Minibinder mutations at the surface of a DUF3892 protein

A tryptophan on a helix marks the binding site on the target, a DUF3892 domain-containing protein from Bacilli. Aliphatic residues and tyrosines lie nearby, along with acidic side chains and a loop rich in glycine and serine. The starting binder was a helical minibinder of 82 residues. All structures and outcomes described here were computed, and none was measured.

Target sequence: MIYADKITFNRGDEKRLETIVRIHLFSTSGEGISGWYYKEDINEWLHENSYKIVVYIDPYPELIPVDGDNVKYVRSSKDDTEEDNLLKLDTYYEKQ

Starting binder sequence: QTREEREKEIVRLAKKEVKKLKKQFKKALKKKDYDKAEEIIAQVYLLAKREGHKLKPKSPSHKELEKFAEKSMKELKKLLAQ

The predicted pose of the binder on its target:
């Protein structure tokens, strides 16, 4: 199982799904994957592969690729809350 | 010391990690653990992307890693389909 547990933004950007820069992934079955990945690479992978990535917040909703007009990003599958579970993850800032 | 030397080392280490993942993939197939085998394919793809971002776009090292990853992905997907 591959989990997303942290996200980054650029300082000064509004915190939205479209402005996430990188997502931290880890796996329970392999240490080599642990690290930070650009949202665009995750988007591309999700379009090409059936293996799921889930948000590390119960109930572990899957990531879904979203192709906006000028940005490729990801969202989590919707739950009962208004805020996407991906945005609830621990937040960090890109190094300038 | 040079950027080219740093890039070659990044590629060498990335290939080493992919080869370890290929061994784990074959072991998973022997055990008929197809979920782990599919996860390892994802790991190869994502590792290649993560390490590729450390390389200058279209440099010889970037092209080398990209070709190696594409070949590796095709090999693993073919084995899984059998």
């Amino acid at each position: 199982m591959i989990y997303a547990d942290k996200i980054t933004f650029n300082r000064g950007d509004e915190k939205r799904l479209e402005t996430i820069v990188r997502i931290h992934l880890f796996s329970t079955s392999g240490e080599g994957i642990s690290g930070w990945y650009y949202k665009e690479d995750i988007n591309e992978w999700l379009h090409e592969n059936s293996y799921k990535i889930v948000v590390y917040i119960d109930p572990y909703p899957e990531l879904i690729p979203v192709d906006g007009d000028n940005v490729k990003y990801v969202r989590s599958s919707k739950d009962d809350t208004e805020e996407d579970n991906l945005l609830k993850l621990d937040t960090y800032y890109e190094k300038q | 010391q040079t950027r080219e030397e740093r890039e070659k080392e990044i590629v060498r280490l990335a290939k080493k990690e992919v080869k370890k993942l290929k061994k784990q993939f074959k072991k998973a197939l022997k055990k008929k653990d197809y979920d782990k085998a599919e996860e390892i394919i994802a790991q190869v793809y994502l590792l290649a992307k993560r390490e590729g971002h450390k390389l200058k776009p279209k440099s010889p090292s970037h092209k080398e890693l990209e070709k190696f990853a594409e070949k590796s992905m095709k090999e693993l997907k073919k084995l899984l389909a059998q």

The starting binder met the target through its second helix, where Ala42, Tyr45 and Leu46 lay against the target's tryptophan, Trp45. Toward one end of this helix, binder Glu39 hydrogen-bonded to target Ser27, Ser29, Tyr51 and the Met1 backbone. Toward the other end sat binder Lys49, Arg50 and His53.

The complex with the binder bearing Q43N+H53F was predicted to be far looser than the starting complex. Binder Gln43 had rested on target Ile33, while binder His53 had touched target Tyr38 and hydrogen-bonded to Asp41. Asparagine has a shorter reach than glutamine, and phenylalanine cannot replace histidine's hydrogen bond. Either change could have mattered, and the design could not be placed reliably on the target.

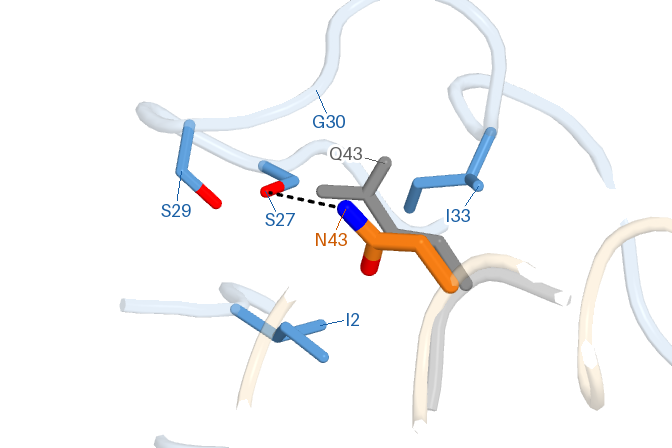
Binder Q43N near target Ile33, Ser27 and Ser29, with the old side chain in gray, the new one in orange and target residues in blue. Only one of the repeated predictions is pictured each time, with dashes for its possible hydrogen bonds; the discussion ignores those that don't recur across predictions.

As for R50L, the binder ended up with much worse predicted binding than the start. Binder Arg50 had hydrogen-bonded to the backbone of target Gly32, Ile33 and Ser34, and had both leaned on and hydrogen-bonded to target Tyr37. No dependable binding arrangement emerged with leucine, whose short, nonpolar side chain presumably left these polar groups without a partner.

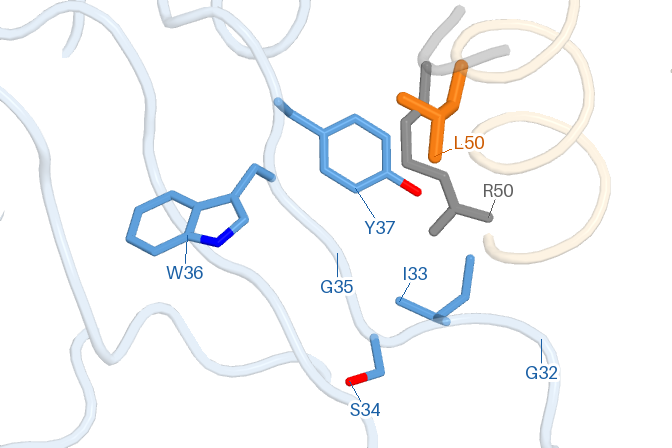
Binder R50L beside the target stretch from Gly32 to Tyr37.

The computed effect of R50W on binding was strongly unfavorable. Tryptophan offered bulk and a hydrogen-bond donor, but its placement was uncertain. A rigid indole was probably a poor substitute for the flexible chain and guanidinium group that had reached both the target's loop and its Tyr37.

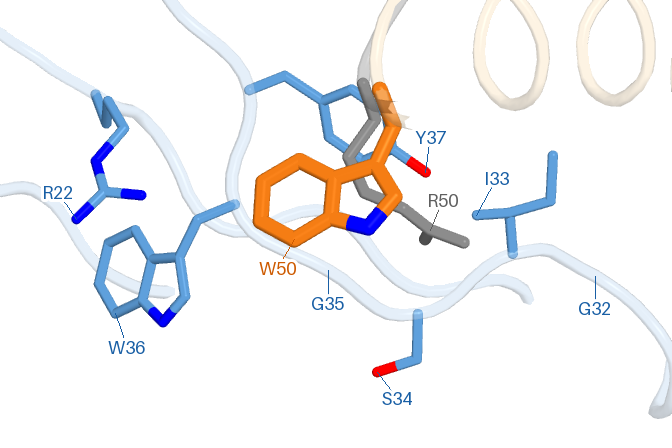
Binder R50W with target Arg22 and the stretch from Gly32 to Tyr37.

According to the structural model, E38K+K49R left binding about where it had started. Binder residue 38 lay against target Tyr51 with either charge. Binder Lys49 had touched target Asp41 and formed a salt bridge with Glu44, and arginine kept the Asp41 contact while moving the bridge onto that residue. Elsewhere, binder Glu39 stopped packing against target Met1, and binder Arg50 lost its bond to the target's Ile33 backbone. The acidic patch seemed to accept either long, positive side chain. Neither mutation was carried forward.

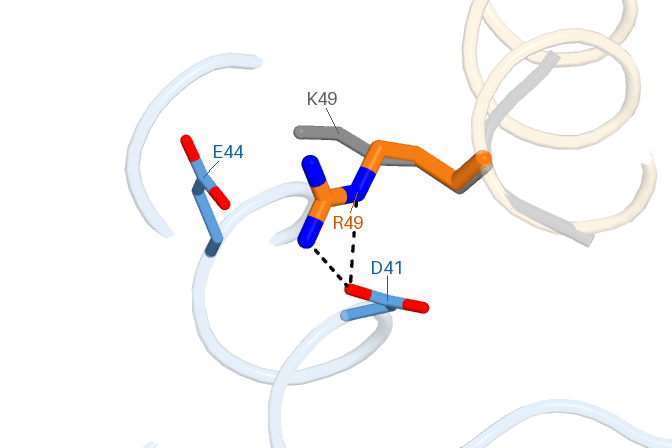
Binder K49R facing target Asp41 and Glu44.

Following L46V+R50M, the modelled complex was far less stable than the starting one. Binder Leu46 had sat among target Ile33, Tyr37 and Trp45. Valine shortened that side chain, while methionine kept much of binder Arg50's length without its charge or hydrogen-bond donors. The new contacts were unclear, and this design alone could not divide the loss between the mutations.

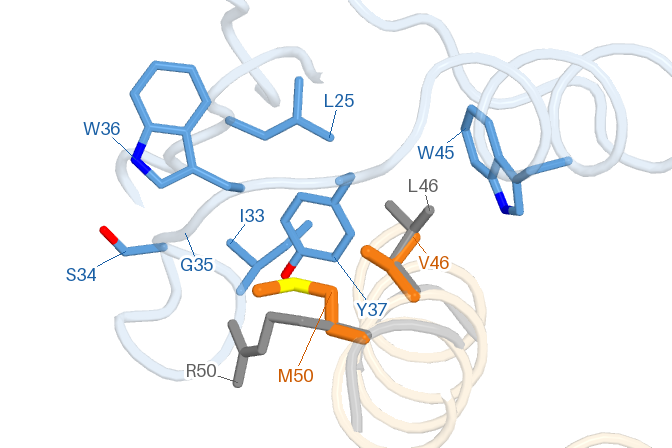
Binder L46V+R50M laid onto the earlier design's pose, near target Leu25, Ile33, Tyr37 and Trp45.

The L46T variant was predicted to engage the target much less strongly than the starting binder did. Threonine put a short, branched side chain with a hydroxyl where leucine had met the nonpolar surfaces of target Ile33, Tyr37 and Trp45. With no trustworthy structure for this design, lost reach and added polarity were plausible explanations only.

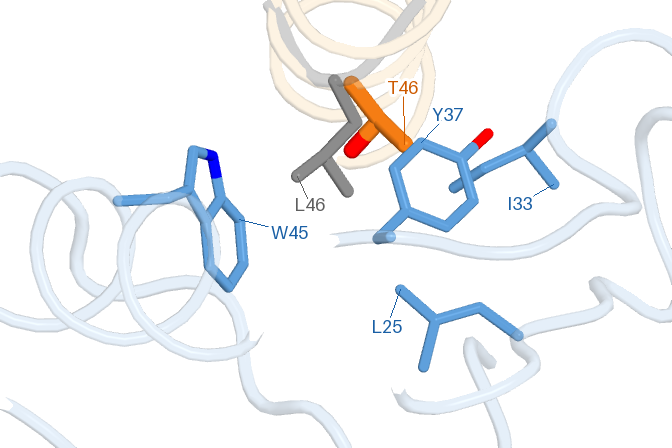
Binder L46T overlaid on the earlier design's pose, among target Leu25, Ile33, Tyr37 and Trp45.

With E38A+K49V, the complex was expected to be looser than with the starting binder. Alanine trimmed the side chain that had touched target Tyr51, and valine removed the charge that had paired with target Glu44. The lost salt bridge was a likely contributor, though the mutations were not separated and the binder's position was poorly defined.

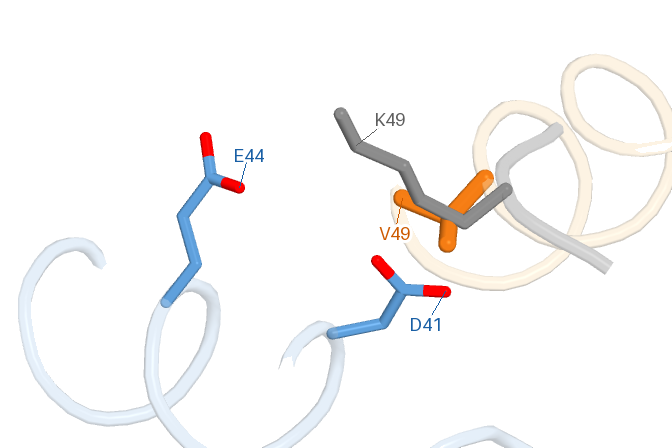
Binder K49V next to target Asp41 and Glu44.

With Y45N+K49Y, the binder came out far worse than the start in computed binding. Binder Tyr45 had laid its ring against target Glu44 and Trp45 and hydrogen-bonded to Glu44. The pair removed both this ring and the neighboring positive charge, probably weakening the hold on the target's helix, and no clear fit was found.

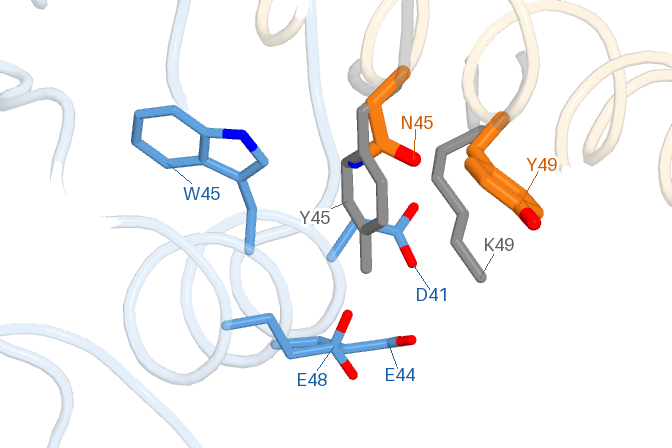
Binder Y45N+K49Y laid onto the earlier design's pose, opposite target Asp41, Glu44, Trp45 and Glu48.

L46V alone had a strongly unfavorable predicted effect on binding. Valine resembles threonine in shape but is nonpolar, so polarity could not be the whole problem at binder position 46. Neither design gave a reliable complex, but both side chains were probably too short to reach target Tyr37 and Trp45 well. Both also branch next to the backbone, which suits a helix poorly.

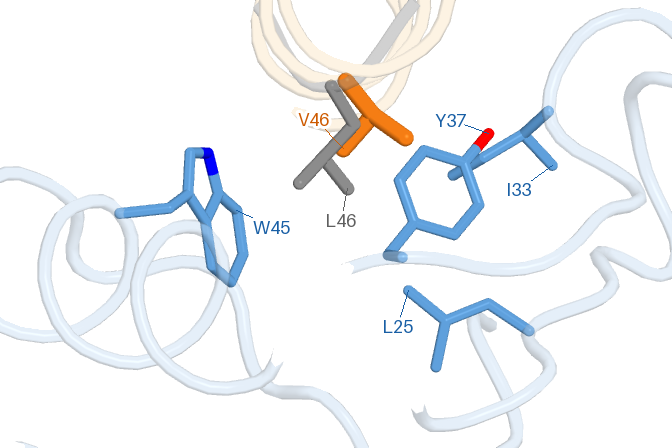
Binder L46V overlaid on the earlier design's pose, with target Leu25, Ile33, Tyr37 and Trp45.

In the model, K49S greatly decreased binding relative to the start. Serine is polar but small and uncharged, and could not reproduce lysine's salt bridge to target Glu44. Although its own contacts were unresolved, the result suggested that polarity alone was not enough at this patch.

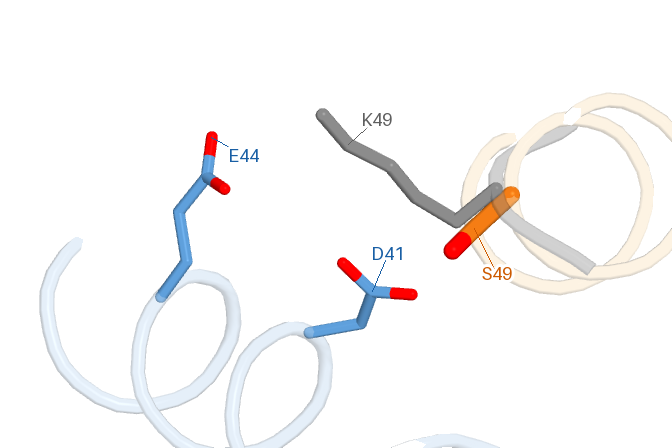
Binder K49S laid onto the earlier design's pose, beside target Asp41 and Glu44.

After K49Y on its own, the complex was predicted to be far less stable than at the start. The binder had no well-defined position even with its Tyr45 intact. A large neutral residue thus did no better than a small one opposite target Asp41 and Glu44, which pointed to positive charge as the missing feature.

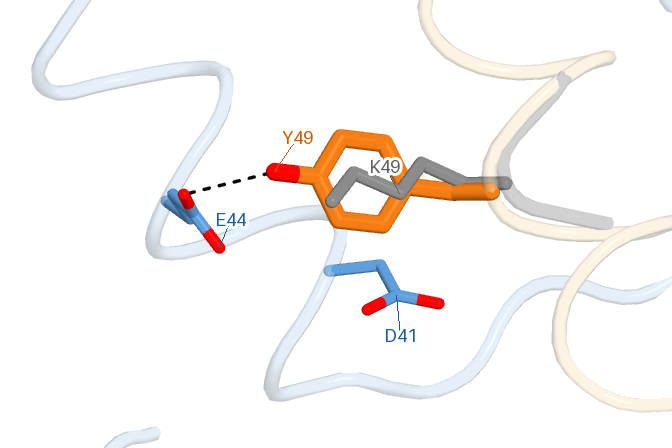
Binder K49Y opposite target Asp41 and Glu44.

The Y45F variant engaged the target more strongly in the model than the starting binder did. The ring stayed against target Glu44 and Trp45, giving up the hydroxyl and its hydrogen bond to Glu44. Lys77, on the binder's third helix, gained a hydrogen bond to target Asn49, while binder Glu39 no longer packed against target Met1. A partly buried hydroxyl must shed water, and here its bond may not have repaid that cost. Y45F was kept, and this became the best design so far.

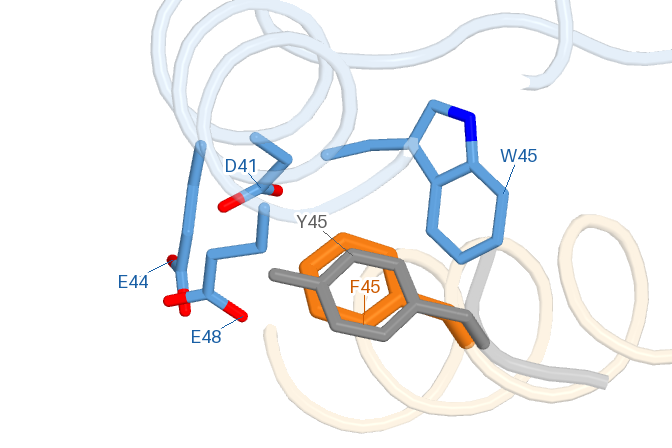
Binder Y45F with target Asp41, Glu44, Trp45 and Glu48.

Adding K49E gave a complex predicted to be far looser than that of the best design so far. The mutation replaced the lysine bridging to target Glu44 with another acid. The resulting geometry was uncertain, but repulsion from target Asp41 and Glu44 would fit the other results at this position.

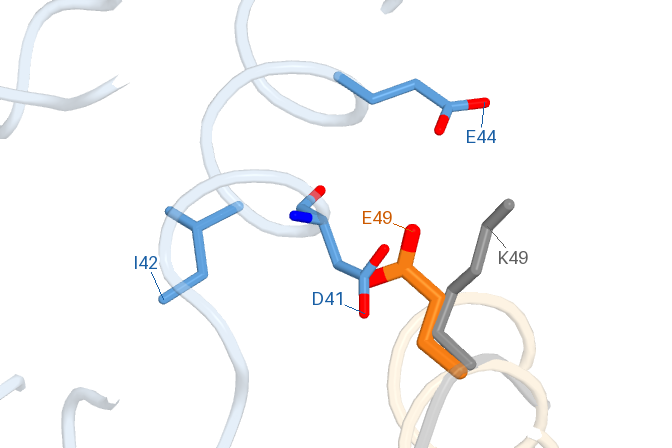
Binder K49E overlaid on the earlier design's pose, near target Asp41, Ile42 and Glu44.

As for L46F+L55A, the binder ended up with better predicted binding than the best design so far. In that design, binder Leu46 had packed only against target Tyr37, whereas Phe46 reached target Leu25, Tyr37, Ile42, Trp45 and Ile53. Binder residue 55, in a loop, made no lasting target contact as either leucine or alanine. Fuller occupation of the hydrophobic pocket between the target's helix and strands was therefore the likelier explanation, although L46F was not tested alone.

Nearby contacts shifted too. Target Asp41 gained packing from binder Phe45 and a salt bridge from binder Lys49, and binder Lys54 replaced His53 against target Tyr38. Binder Arg50 lost its hydrogen bonds to target Tyr37 and the Ser34 backbone. Both mutations were carried forward alongside Y45F.

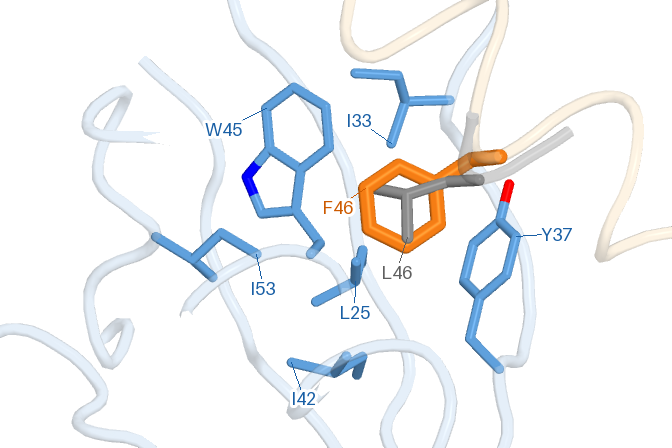
Binder L46F among target Leu25, Tyr37, Ile42, Trp45 and Ile53.

The modelled effect of adding K36L was favorable. Lys36, early in the binder's second helix, had been hydrogen-bonding to the backbone of target Ser29, and leucine only grazed that residue. Binder Gln43 gained contact with target Gly32, binder Arg50 recovered its bond to target Tyr37, and binder His53 returned to target Tyr38 as binder Lys54 left it. The bonds from binder Glu39 to target Ser29 and from binder Arg50 to the target's Gly32 backbone disappeared. Leucine's own contacts did not explain the gain. K36L joined the best design so far.

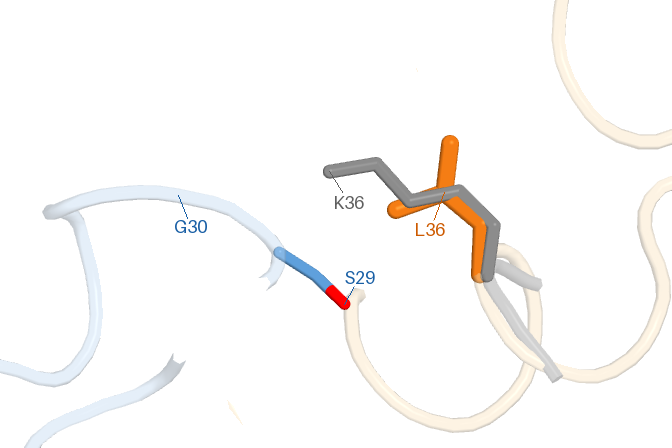
Binder K36L beside target Ser29 and Gly30.

According to the model, F45Y+F46L, which restored the starting residues at both positions, sharply decreased binding relative to the best design so far. Binder Tyr45 hydrogen-bonded to target Glu44 and the Asp41 backbone, while binder Lys49 lost its salt bridge to Asp41. Binder Leu46 still touched target Leu25 and Tyr37 but fell short of Ile42, Trp45 and Ile53. Binder Arg50 regained bonds to the backbone of target Gly32 and Ile33. The added hydrogen bonds apparently could not make up for the lost packing and salt bridge. This supported the phenylalanines as a pair, and both stayed.

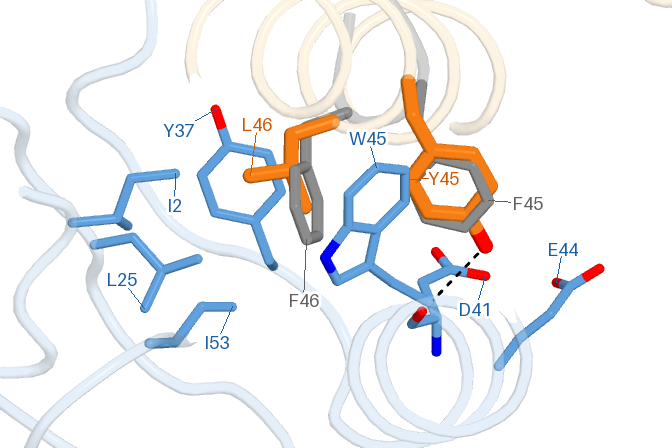
Binder F45Y+F46L with target Leu25, Tyr37, Asp41, Glu44, Trp45 and Ile53.

Following Q43A, the computed complex was about as stable as that of the best design so far. Binder Gln43 had rested on target Gly32 and Ile33, while alanine just brushed these residues and Glu31. Binder Glu39 again packed against target Met1. Glutamine therefore seemed dispensable here, which hinted that H53F drove the earlier loss with Q43N+H53F, though both the substitution and the surrounding sequence differed. Q43A was not kept.

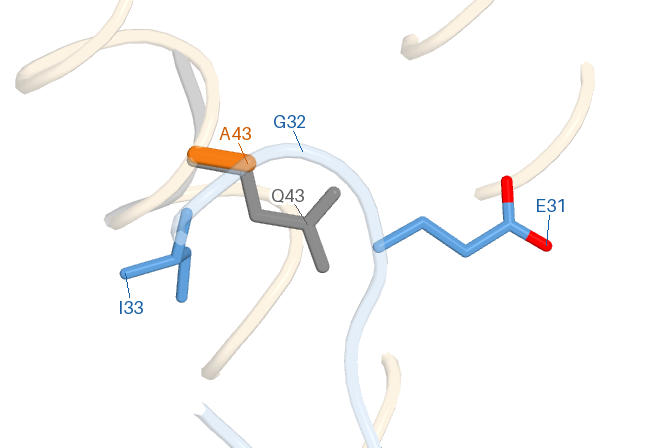
Binder Q43A next to target Glu31, Gly32 and Ile33.

The best design overall carried K36L+Y45F+L46F+L55A. It was predicted to bind far better than the start, and its interface was modelled with confidence.

Final binder sequence: QTREEREKEIVRLAKKEVKKLKKQFKKALKKKDYDLAEEIIAQVFFLAKREGHKAKPKSPSHKELEKFAEKSMKELKKLLAQ

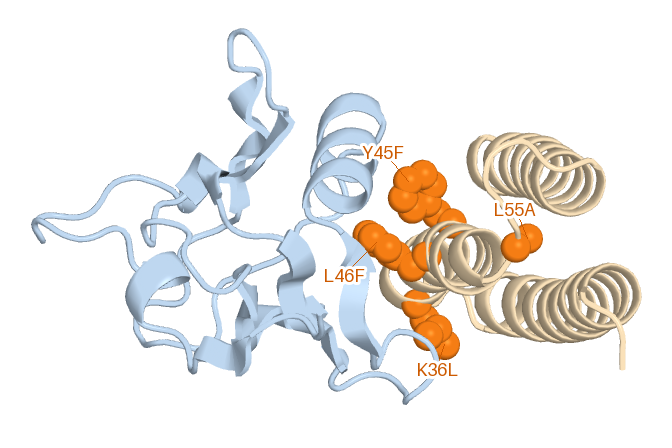
The whole final complex, with the target in pale blue, the binder in pale orange and side chains that differ from the start as orange spheres.

For this target, the predictions favored a helix with phenylalanines at binder positions 45 and 46, the first against target Asp41, Glu44 and Trp45, the second in the pocket lined by target Leu25, Tyr37, Ile42, Trp45 and Ile53. Binder Ile41, Ala42 and Met73 completed the packing around the tryptophan. Beside this core, the predictions favored a long, positive side chain at binder position 49 for the acidic patch, and arginine at 50 near target Tyr37. Leucine was preferred to lysine at binder position 36 for unclear reasons, while positions 38 and 43 appeared to tolerate some change. Binder Glu39, His53 and Lys77 supplied further hydrogen bonds, though none was tested alone. The changes the predictions argued against were short, branched residues at binder position 46, neutral or acidic residues at 49, hydrophobic replacements at 50, and a hydroxyl on the ring at 45.